The starting design is a 76-residue minibinder that rests its first and third helices against a head-tail adaptor protein.

Target: MSDTAPRNPTGAPQMLADALLRSVGGTSAQLRVSATTTDGNMSELGLVANQLAEVVLSPAAMRKLRPRYQEGGASQWELLLSATSVEQQVAALELGDALALFAMTLTVMVAGQEYLIESVASNEAFGQVYLYRLLLRETGQKGV

Starting binder: DDFFLSEDGVFLIDVLLKILKEVLSSGIKSAEDMLEIAKKYEKNSDFSPKQKELFKRLVKIMYEVFEKYFEKKKNQ

Folding the sequences together gives this model.
Amino acid sequence: MSDTAPRNPTGAPQMLADALLRSVGGTSAQLRVSATTTDGNMSELGLVANQLAEVVLSPAAMRKLRPRYQEGGASQWELLLSATSVEQQVAALELGDALALFAMTLTVMVAGQEYLIESVASNEAFGQVYLYRLLLRETGQKGV
Amino acid sequence: DDFFLSEDGVFLIDVLLKILKEVLSSGIKSAEDMLEIAKKYEKNSDFSPKQKELFKRLVKIMYEVFEKYFEKKKNQ
Repeated sequence: MSDTAPRNPTGAPQMLADALLRSVGGTSAQLRVSATTTDGNMSELGLVANQLAEVVLSPAAMRKLRPRYQEGGASQWELLLSATSVEQQVAALELGDALALFAMTLTVMVAGQEYLIESVASNEAFGQVYLYRLLLRETGQKGV
Repeated sequence: DDFFLSEDGVFLIDVLLKILKEVLSSGIKSAEDMLEIAKKYEKNSDFSPKQKELFKRLVKIMYEVFEKYFEKKKNQ
């Protein structure tokens, strides 16, 4: 009886966050995730460099930040991601957590535009993450 | 289309996230309780007429989700 929080059903925070993402126009994002081999000999043949996985996350919502505190700086973007979608991919790739997934991410594709991850934040309720928020910066490169 | 790229989208998403956080932390028992929280934020936010219209639409969608969630839990 150490928790004074009200009773909450499993998955409710994630369900509500997903509804919010869908209600604001819902999109998807693709992470280009680097895969590494355990054998250095294979990397010498270039096989490690060609092992990229594309991870699709949905629902997602993208917005451009108008910096009130960063006037003169480059425009920044915020990508809001379904925590349910992220956790599904973390499990599929057998990773320890979402931060491992984002650390392995080389670039993020949204609506044909490529971005770099500058930071990761999460929103939590009752010890569960219900939303991930990625601060992104444009690479100047368009995805093909 | 580009709602999220506008200043209206940035502001409204921030308000909606605050509402979501308060709903999850307060232990509300009905979709009507969520509406009271949203009404509080609408009253305390300086919304333009366009922002009010978009906010009401988004809150209505969230209400429908909460209503289904609480209706399912009550019927069990």

Leucines on the binder's helix 1 meet a hydrophobic patch that includes target Leu16, Leu20 and Tyr130, while binder Asp14 forms a salt bridge with target Arg63. Helix 3 runs along the target from Pro9 to Val24, and the N-terminal loop reaches target Met62 and Trp77. All structures and effects on binding here are computed, and none has been tested experimentally. Each round mutates the current lead, initially this design.

## Round 1: L5I

Binder Leu5, in the N-terminal loop, rests against target Trp77. Swapping in isoleucine leaves predicted affinity about the same. Ile5 only grazes target Met62, but the binder repositions and its Leu17 reaches target Leu131, which may compensate.

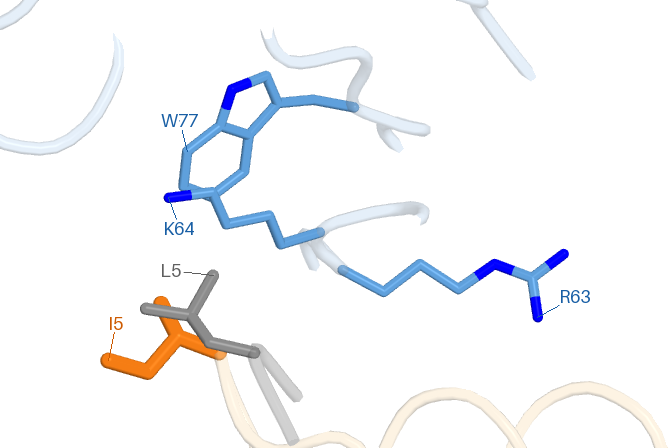
L5I near target Arg63, Lys64 and Trp77, with the old side chain gray, the new one orange and target residues blue. Each close-up shows one of several predicted models, with close polar atoms joined by dashes; a bond that most other predictions lack is treated as absent in the text.

## Round 2: I61V

On helix 3, binder Ile61 touches target Ser23. The valine variant ranks level with the current lead. The binder settles differently, with Val61 just brushing target Ala19 and Ser23, so isoleucine's extra carbon seems to contribute little.

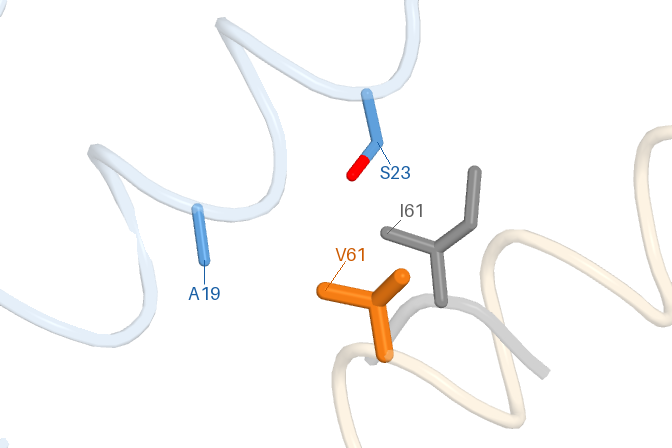
I61V beside target Ala19 and Ser23.

## Round 3: S26K+Y69W

Binder Ser26 has no consistent partner, while Tyr69 on helix 3 lies against target Pro9 and Ala12. The pair makes no real difference in silico. Lys26 finds no partner either, and Trp69 keeps the same neighbors as the tyrosine.

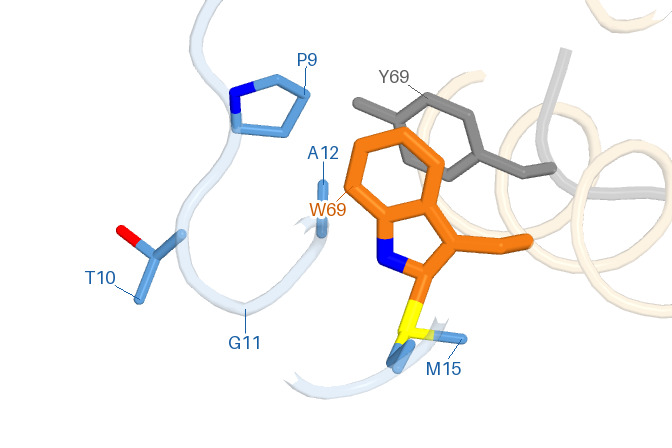
Y69W with target Pro9 through Ala12 and Met15.

## Round 4: G27S

Binder Gly27, in the loop after helix 1, makes no lasting target contact. Predicted affinity holds steady with serine, which also stays clear of the target.

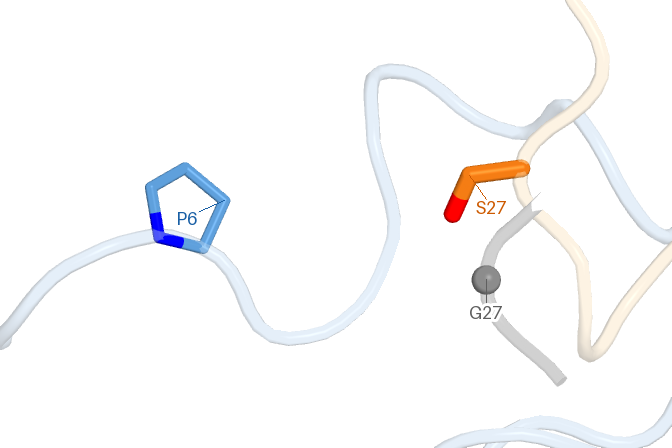
G27S and target Pro6.

## Round 5: K73L

Binder Lys73, late in helix 3, skims target Arg7 and Pro9. Leucine comes out even in the prediction. It sits more firmly against Pro9, but binder Ile13 loses target Arg63, perhaps canceling any benefit.

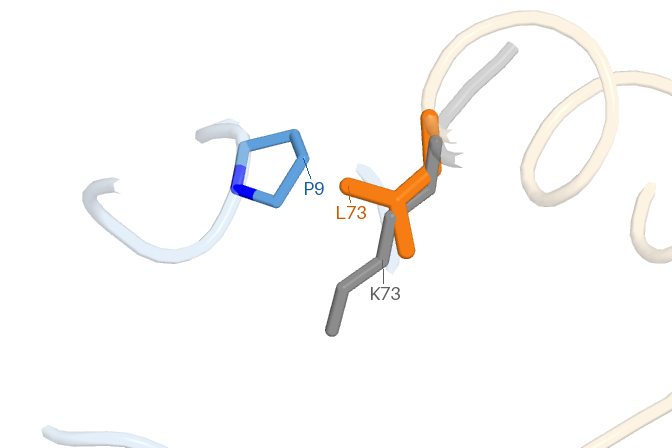
K73L at target Pro9, with the old binder overlaid on the new pose.

## Round 6: L16Q+L24F

Both positions are on helix 1: binder Leu16 touches target Leu20, and binder Leu24 nestles among target Pro13, Ala125 and Tyr130. This variant underperforms in silico. It has no reliably modeled placement, so its contacts cannot be read. A polar amide in a greasy patch or an oversized ring could each be responsible.

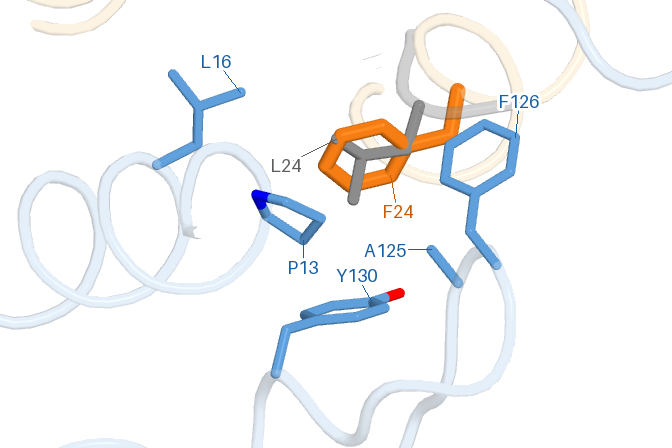
L24F overlaid on the earlier design's pose, among target Pro13, Leu16, Ala125, Phe126 and Tyr130.

## Round 7: L5D

Binder Leu5, the neighbor of target Trp77, now becomes aspartate. The ranking is essentially unchanged. Asp5 only brushes target Met62 and Trp77, binder Phe4 loses Met62, and binder Leu17 gains target Leu131. Tolerance of a charge suggests that Leu5 contributes little.

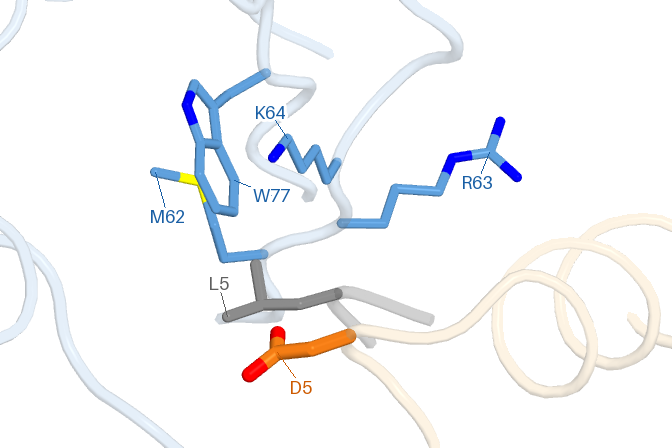
L5D near target Met62, Arg63, Lys64 and Trp77.

## Round 8: L20F+Y69M

Binder Leu20 fits against target Leu16, Ala17 and Tyr130, and binder Tyr69 against target Pro9 and Ala12. The double mutant is expected to be a weaker binder. Its docking is too uncertain to interpret. Phenylalanine may crowd the central patch, though losing the ring at 69 could also matter.

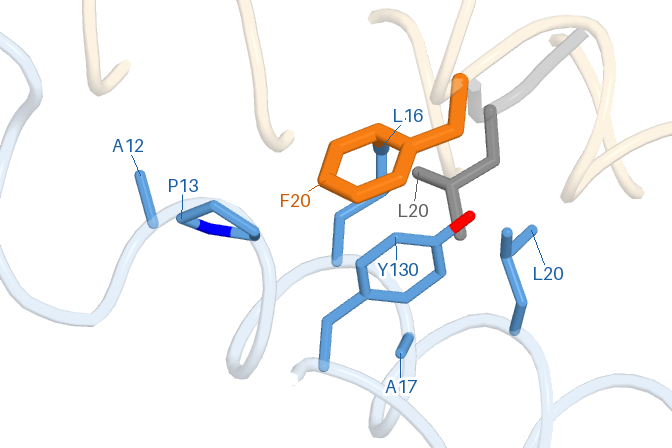
L20F among target Pro13, Leu16, Ala17, Leu20 and Tyr130.

## Round 9: F4S+F66V

Binder Phe4 spans target Val24, Gly25, Ala61 and Met62, while binder Phe66 on helix 3 meets target Leu16. Shrinking both leaves the prediction about where it was. Val66 still reaches Leu16, and Ser4 lightly touches target Met62 and Trp77. Binder Phe3 picks up target Ala111, so the loop may be adaptable enough to absorb the loss.

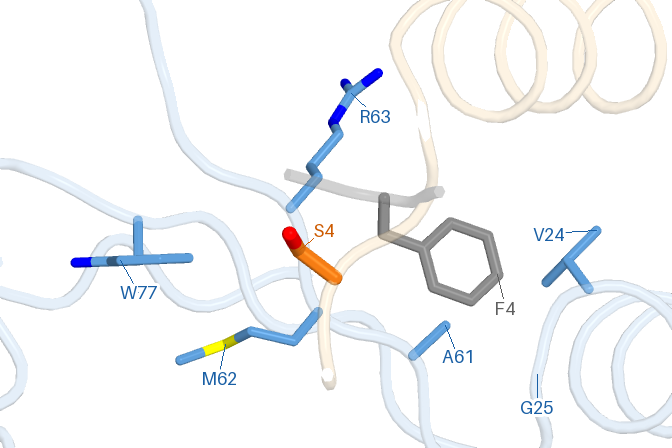
F4S with target Val24, Gly25, Ala61, Met62 and Trp77.

## Round 10: L5A

Binder Leu5, against target Trp77, is trimmed to alanine. Predicted affinity neither rises nor falls appreciably. Even a methyl group reaches Trp77, so the rest of the leucine appears dispensable. The starting design remains the current lead.

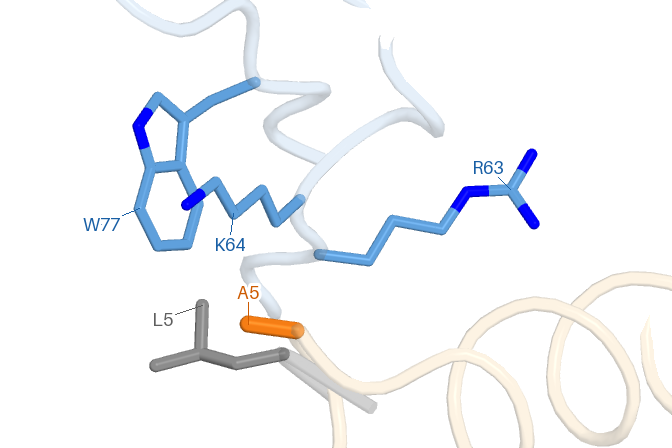
L5A near target Arg63, Lys64 and Trp77.

## Round 11: I61E

Glutamate replaces binder Ile61, which leans on target Ser23. The variant outperforms the current lead in silico and takes its place. Glu61 hydrogen bonds to Ser23, and binder Leu5 takes over target Met62 from Phe4. A carboxylate plausibly suits the serine hydroxyl better than the hydrocarbon of isoleucine or valine.

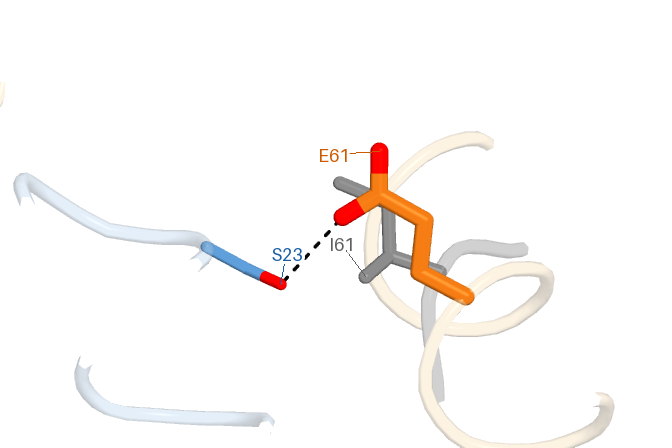
I61E beside target Ser23.

## Round 12: V10Q+Y69W

Binder Val10 on helix 1 touches target Arg63 and Lys64, and in this lead binder Tyr69 touches target Ala12. Predicted affinity rises, and both mutations are carried forward.

Gln10 keeps valine's neighbors and adds hydrogen bonds to the backbone of target Met62 and Lys64. An amide can both donate and accept, which suits exposed strand backbone. Trp69 spreads over target Pro9 through Ala12 and Met15, and hydrogen bonds to the backbone of target Thr10. Y69W brought no gain in round 3, hinting at Gln10, but the background differs.

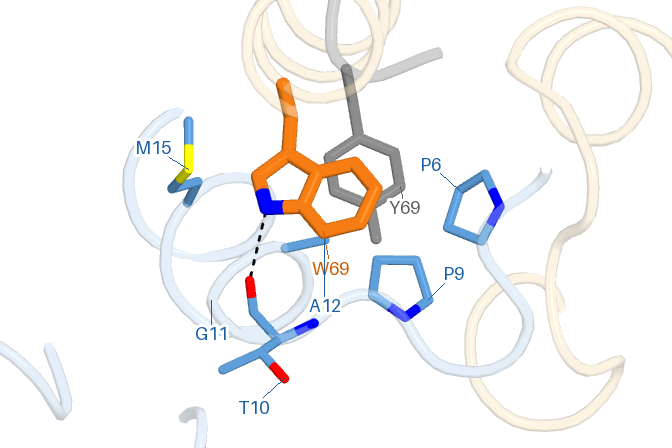
Y69W with target Pro6, Pro9 through Ala12 and Met15.

## Round 13: W69F

Phenylalanine replaces binder Trp69, with its broad footprint and its hydrogen bond to target Thr10. The two come out about even in the prediction, so tryptophan stays. Phe69 retains only target Ala12, which suggests that the extra contacts add little and again points toward Gln10 in round 12.

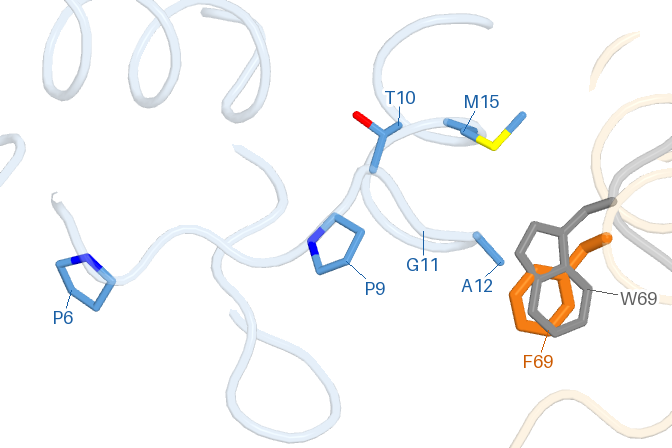
W69F with target Pro6, Pro9 through Ala12 and Met15.

## Round 14: I13G+E61R

Binder Ile13 on helix 1 now rests on target Val24, and binder Glu61 hydrogen bonds to target Ser23. This pair ranks far worse. The binder moves, Gly13 scarcely reaches target Arg63, and Arg61 bonds to the Ser23 backbone. Binder Gln10 also loses its bond to target Met62. Glycine removes packing and tends to loosen helices, while arginine puts positive charge near target Arg22; either could be costly.

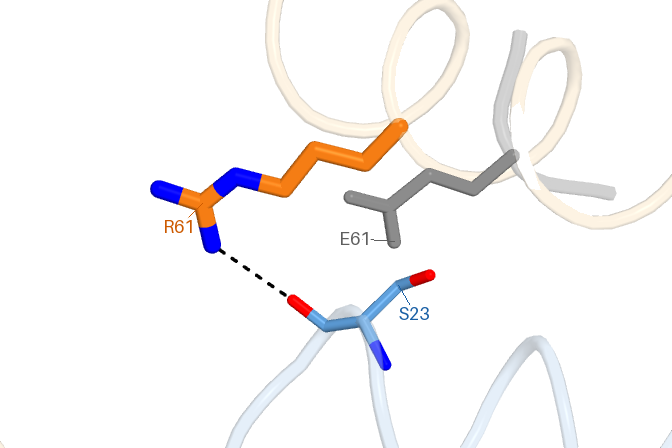
E61R beside target Ser23.

## Round 15: F66L

Binder Phe66, in contact with target Leu16, becomes leucine. The variant comes out ahead in the prediction and is the new lead. Leu66 keeps that contact and binder Met62 joins it, although binder Val65 loses target Ala19 and Trp69 loses target Met15. Leucine may simply fit better, since the smaller valine brought no gain alongside F4S.

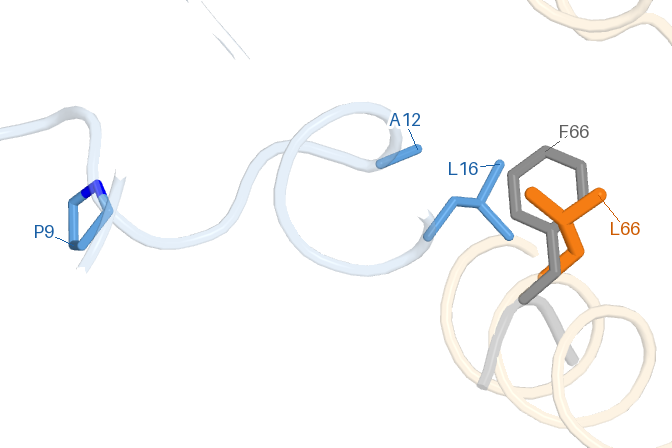
F66L near target Pro9, Ala12 and Leu16.

## Round 16: L17E+V65L

Binder Leu17 on helix 1 contacts target Arg63 and Leu80, and binder Val65 on helix 3 contacts target Met15 and Leu16. Predicted affinity falls. Glu17 forms salt bridges with target Arg63 and Arg133, Leu65 keeps only Met15, and binder Glu61 loses its bond to target Ser23. The salt bridges may not repay the cost of stripping water from a charge, or the larger Leu65 may nudge its helix.

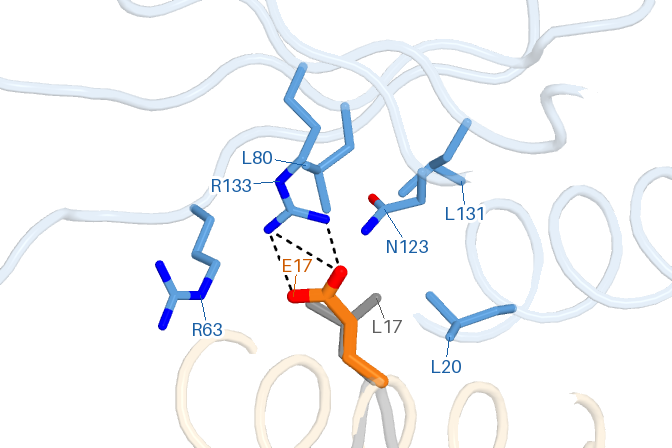
L17E among target Leu20, Arg63, Leu80, Leu131 and Arg133.

## Round 17: L5Y+L58V

Binder Leu5 touches target Trp77, and Leu58 on helix 3 touches target Ser23. The result is expected to be a stronger binder and becomes the current lead. Tyr5 covers both target Met62 and Trp77, while Val58 meets target Ser23 and Val24. Binder Met62 also gains target Leu20, though Glu61 gives up its Ser23 bond. A ring may bridge methionine and tryptophan better than the smaller residues tried at 5, but neither mutation is tested alone.

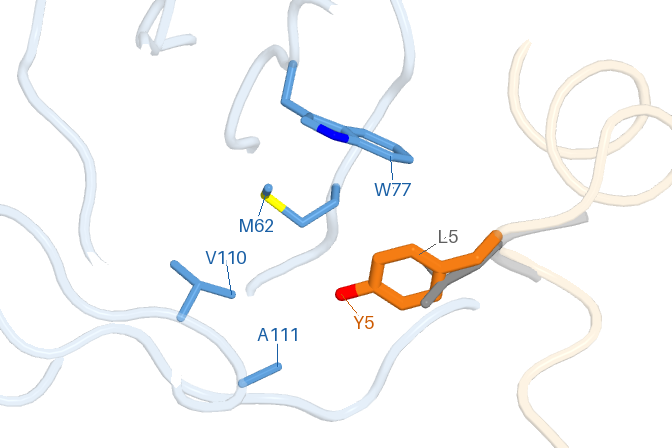
L5Y with target Met62, Trp77, Val110 and Ala111.

## Round 18: V58I

Binder Val58, against target Ser23 and Val24, grows to isoleucine. The ranking hardly moves, so valine stays. Ile58 holds only Ser23, and the added bulk appears to offer nothing.

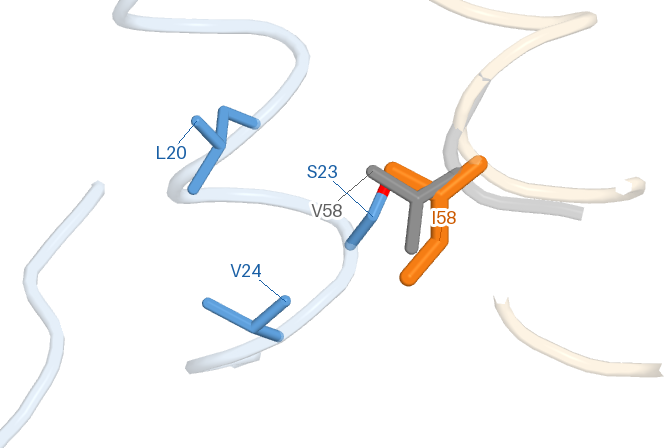
V58I near target Leu20, Ser23 and Val24.

## The resulting design

The best design overall is the round 17 variant, L5Y+V10Q+L58V+I61E+F66L+Y69W. It ranks far better than the start in silico, with a confidently modeled interface.

Final binder: DDFFYSEDGQFLIDVLLKILKEVLSSGIKSAEDMLEIAKKYEKNSDFSPKQKELFKRVVKEMYEVLEKWFEKKKNQ

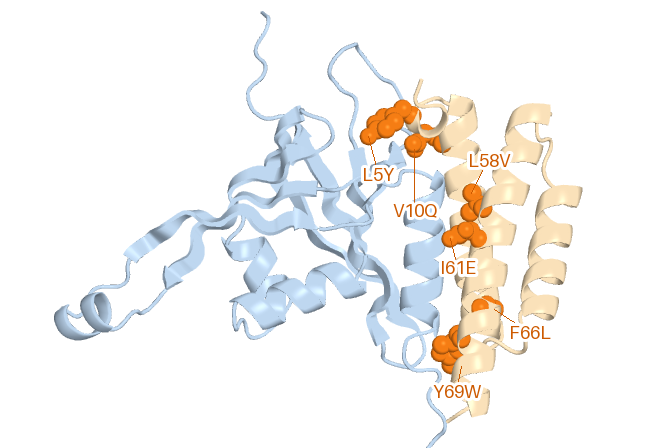
The final complex, with the target pale blue, the binder pale orange and side chains that differ from the start as orange spheres.

The predictions favor an aliphatic center. Binder Ile13, Leu16, Leu17, Leu20 and Leu24 cover the target's helical face and its Leu80, Ala125 and Tyr130. Binder Val58, Met62, Val65 and Leu66 flank them, with leucine preferred over phenylalanine at 66.

Around that center, the models favor polar groups with specific partners: binder Gln10 for the target's strand backbone, Asp14 for target Arg63, and Glu61, which ends up in a salt bridge with target Arg22. At the ends, binder Tyr5 lies against target Met62 and Trp77, and either tryptophan or phenylalanine serves at 69, near target Ala12.

The predictions argue against glycine, polar residues or larger rings in helix 1's hydrophobic face, and possibly against arginine at 61 or leucine at 65. Each of those was tried only within a pair, so the individual blame remains uncertain.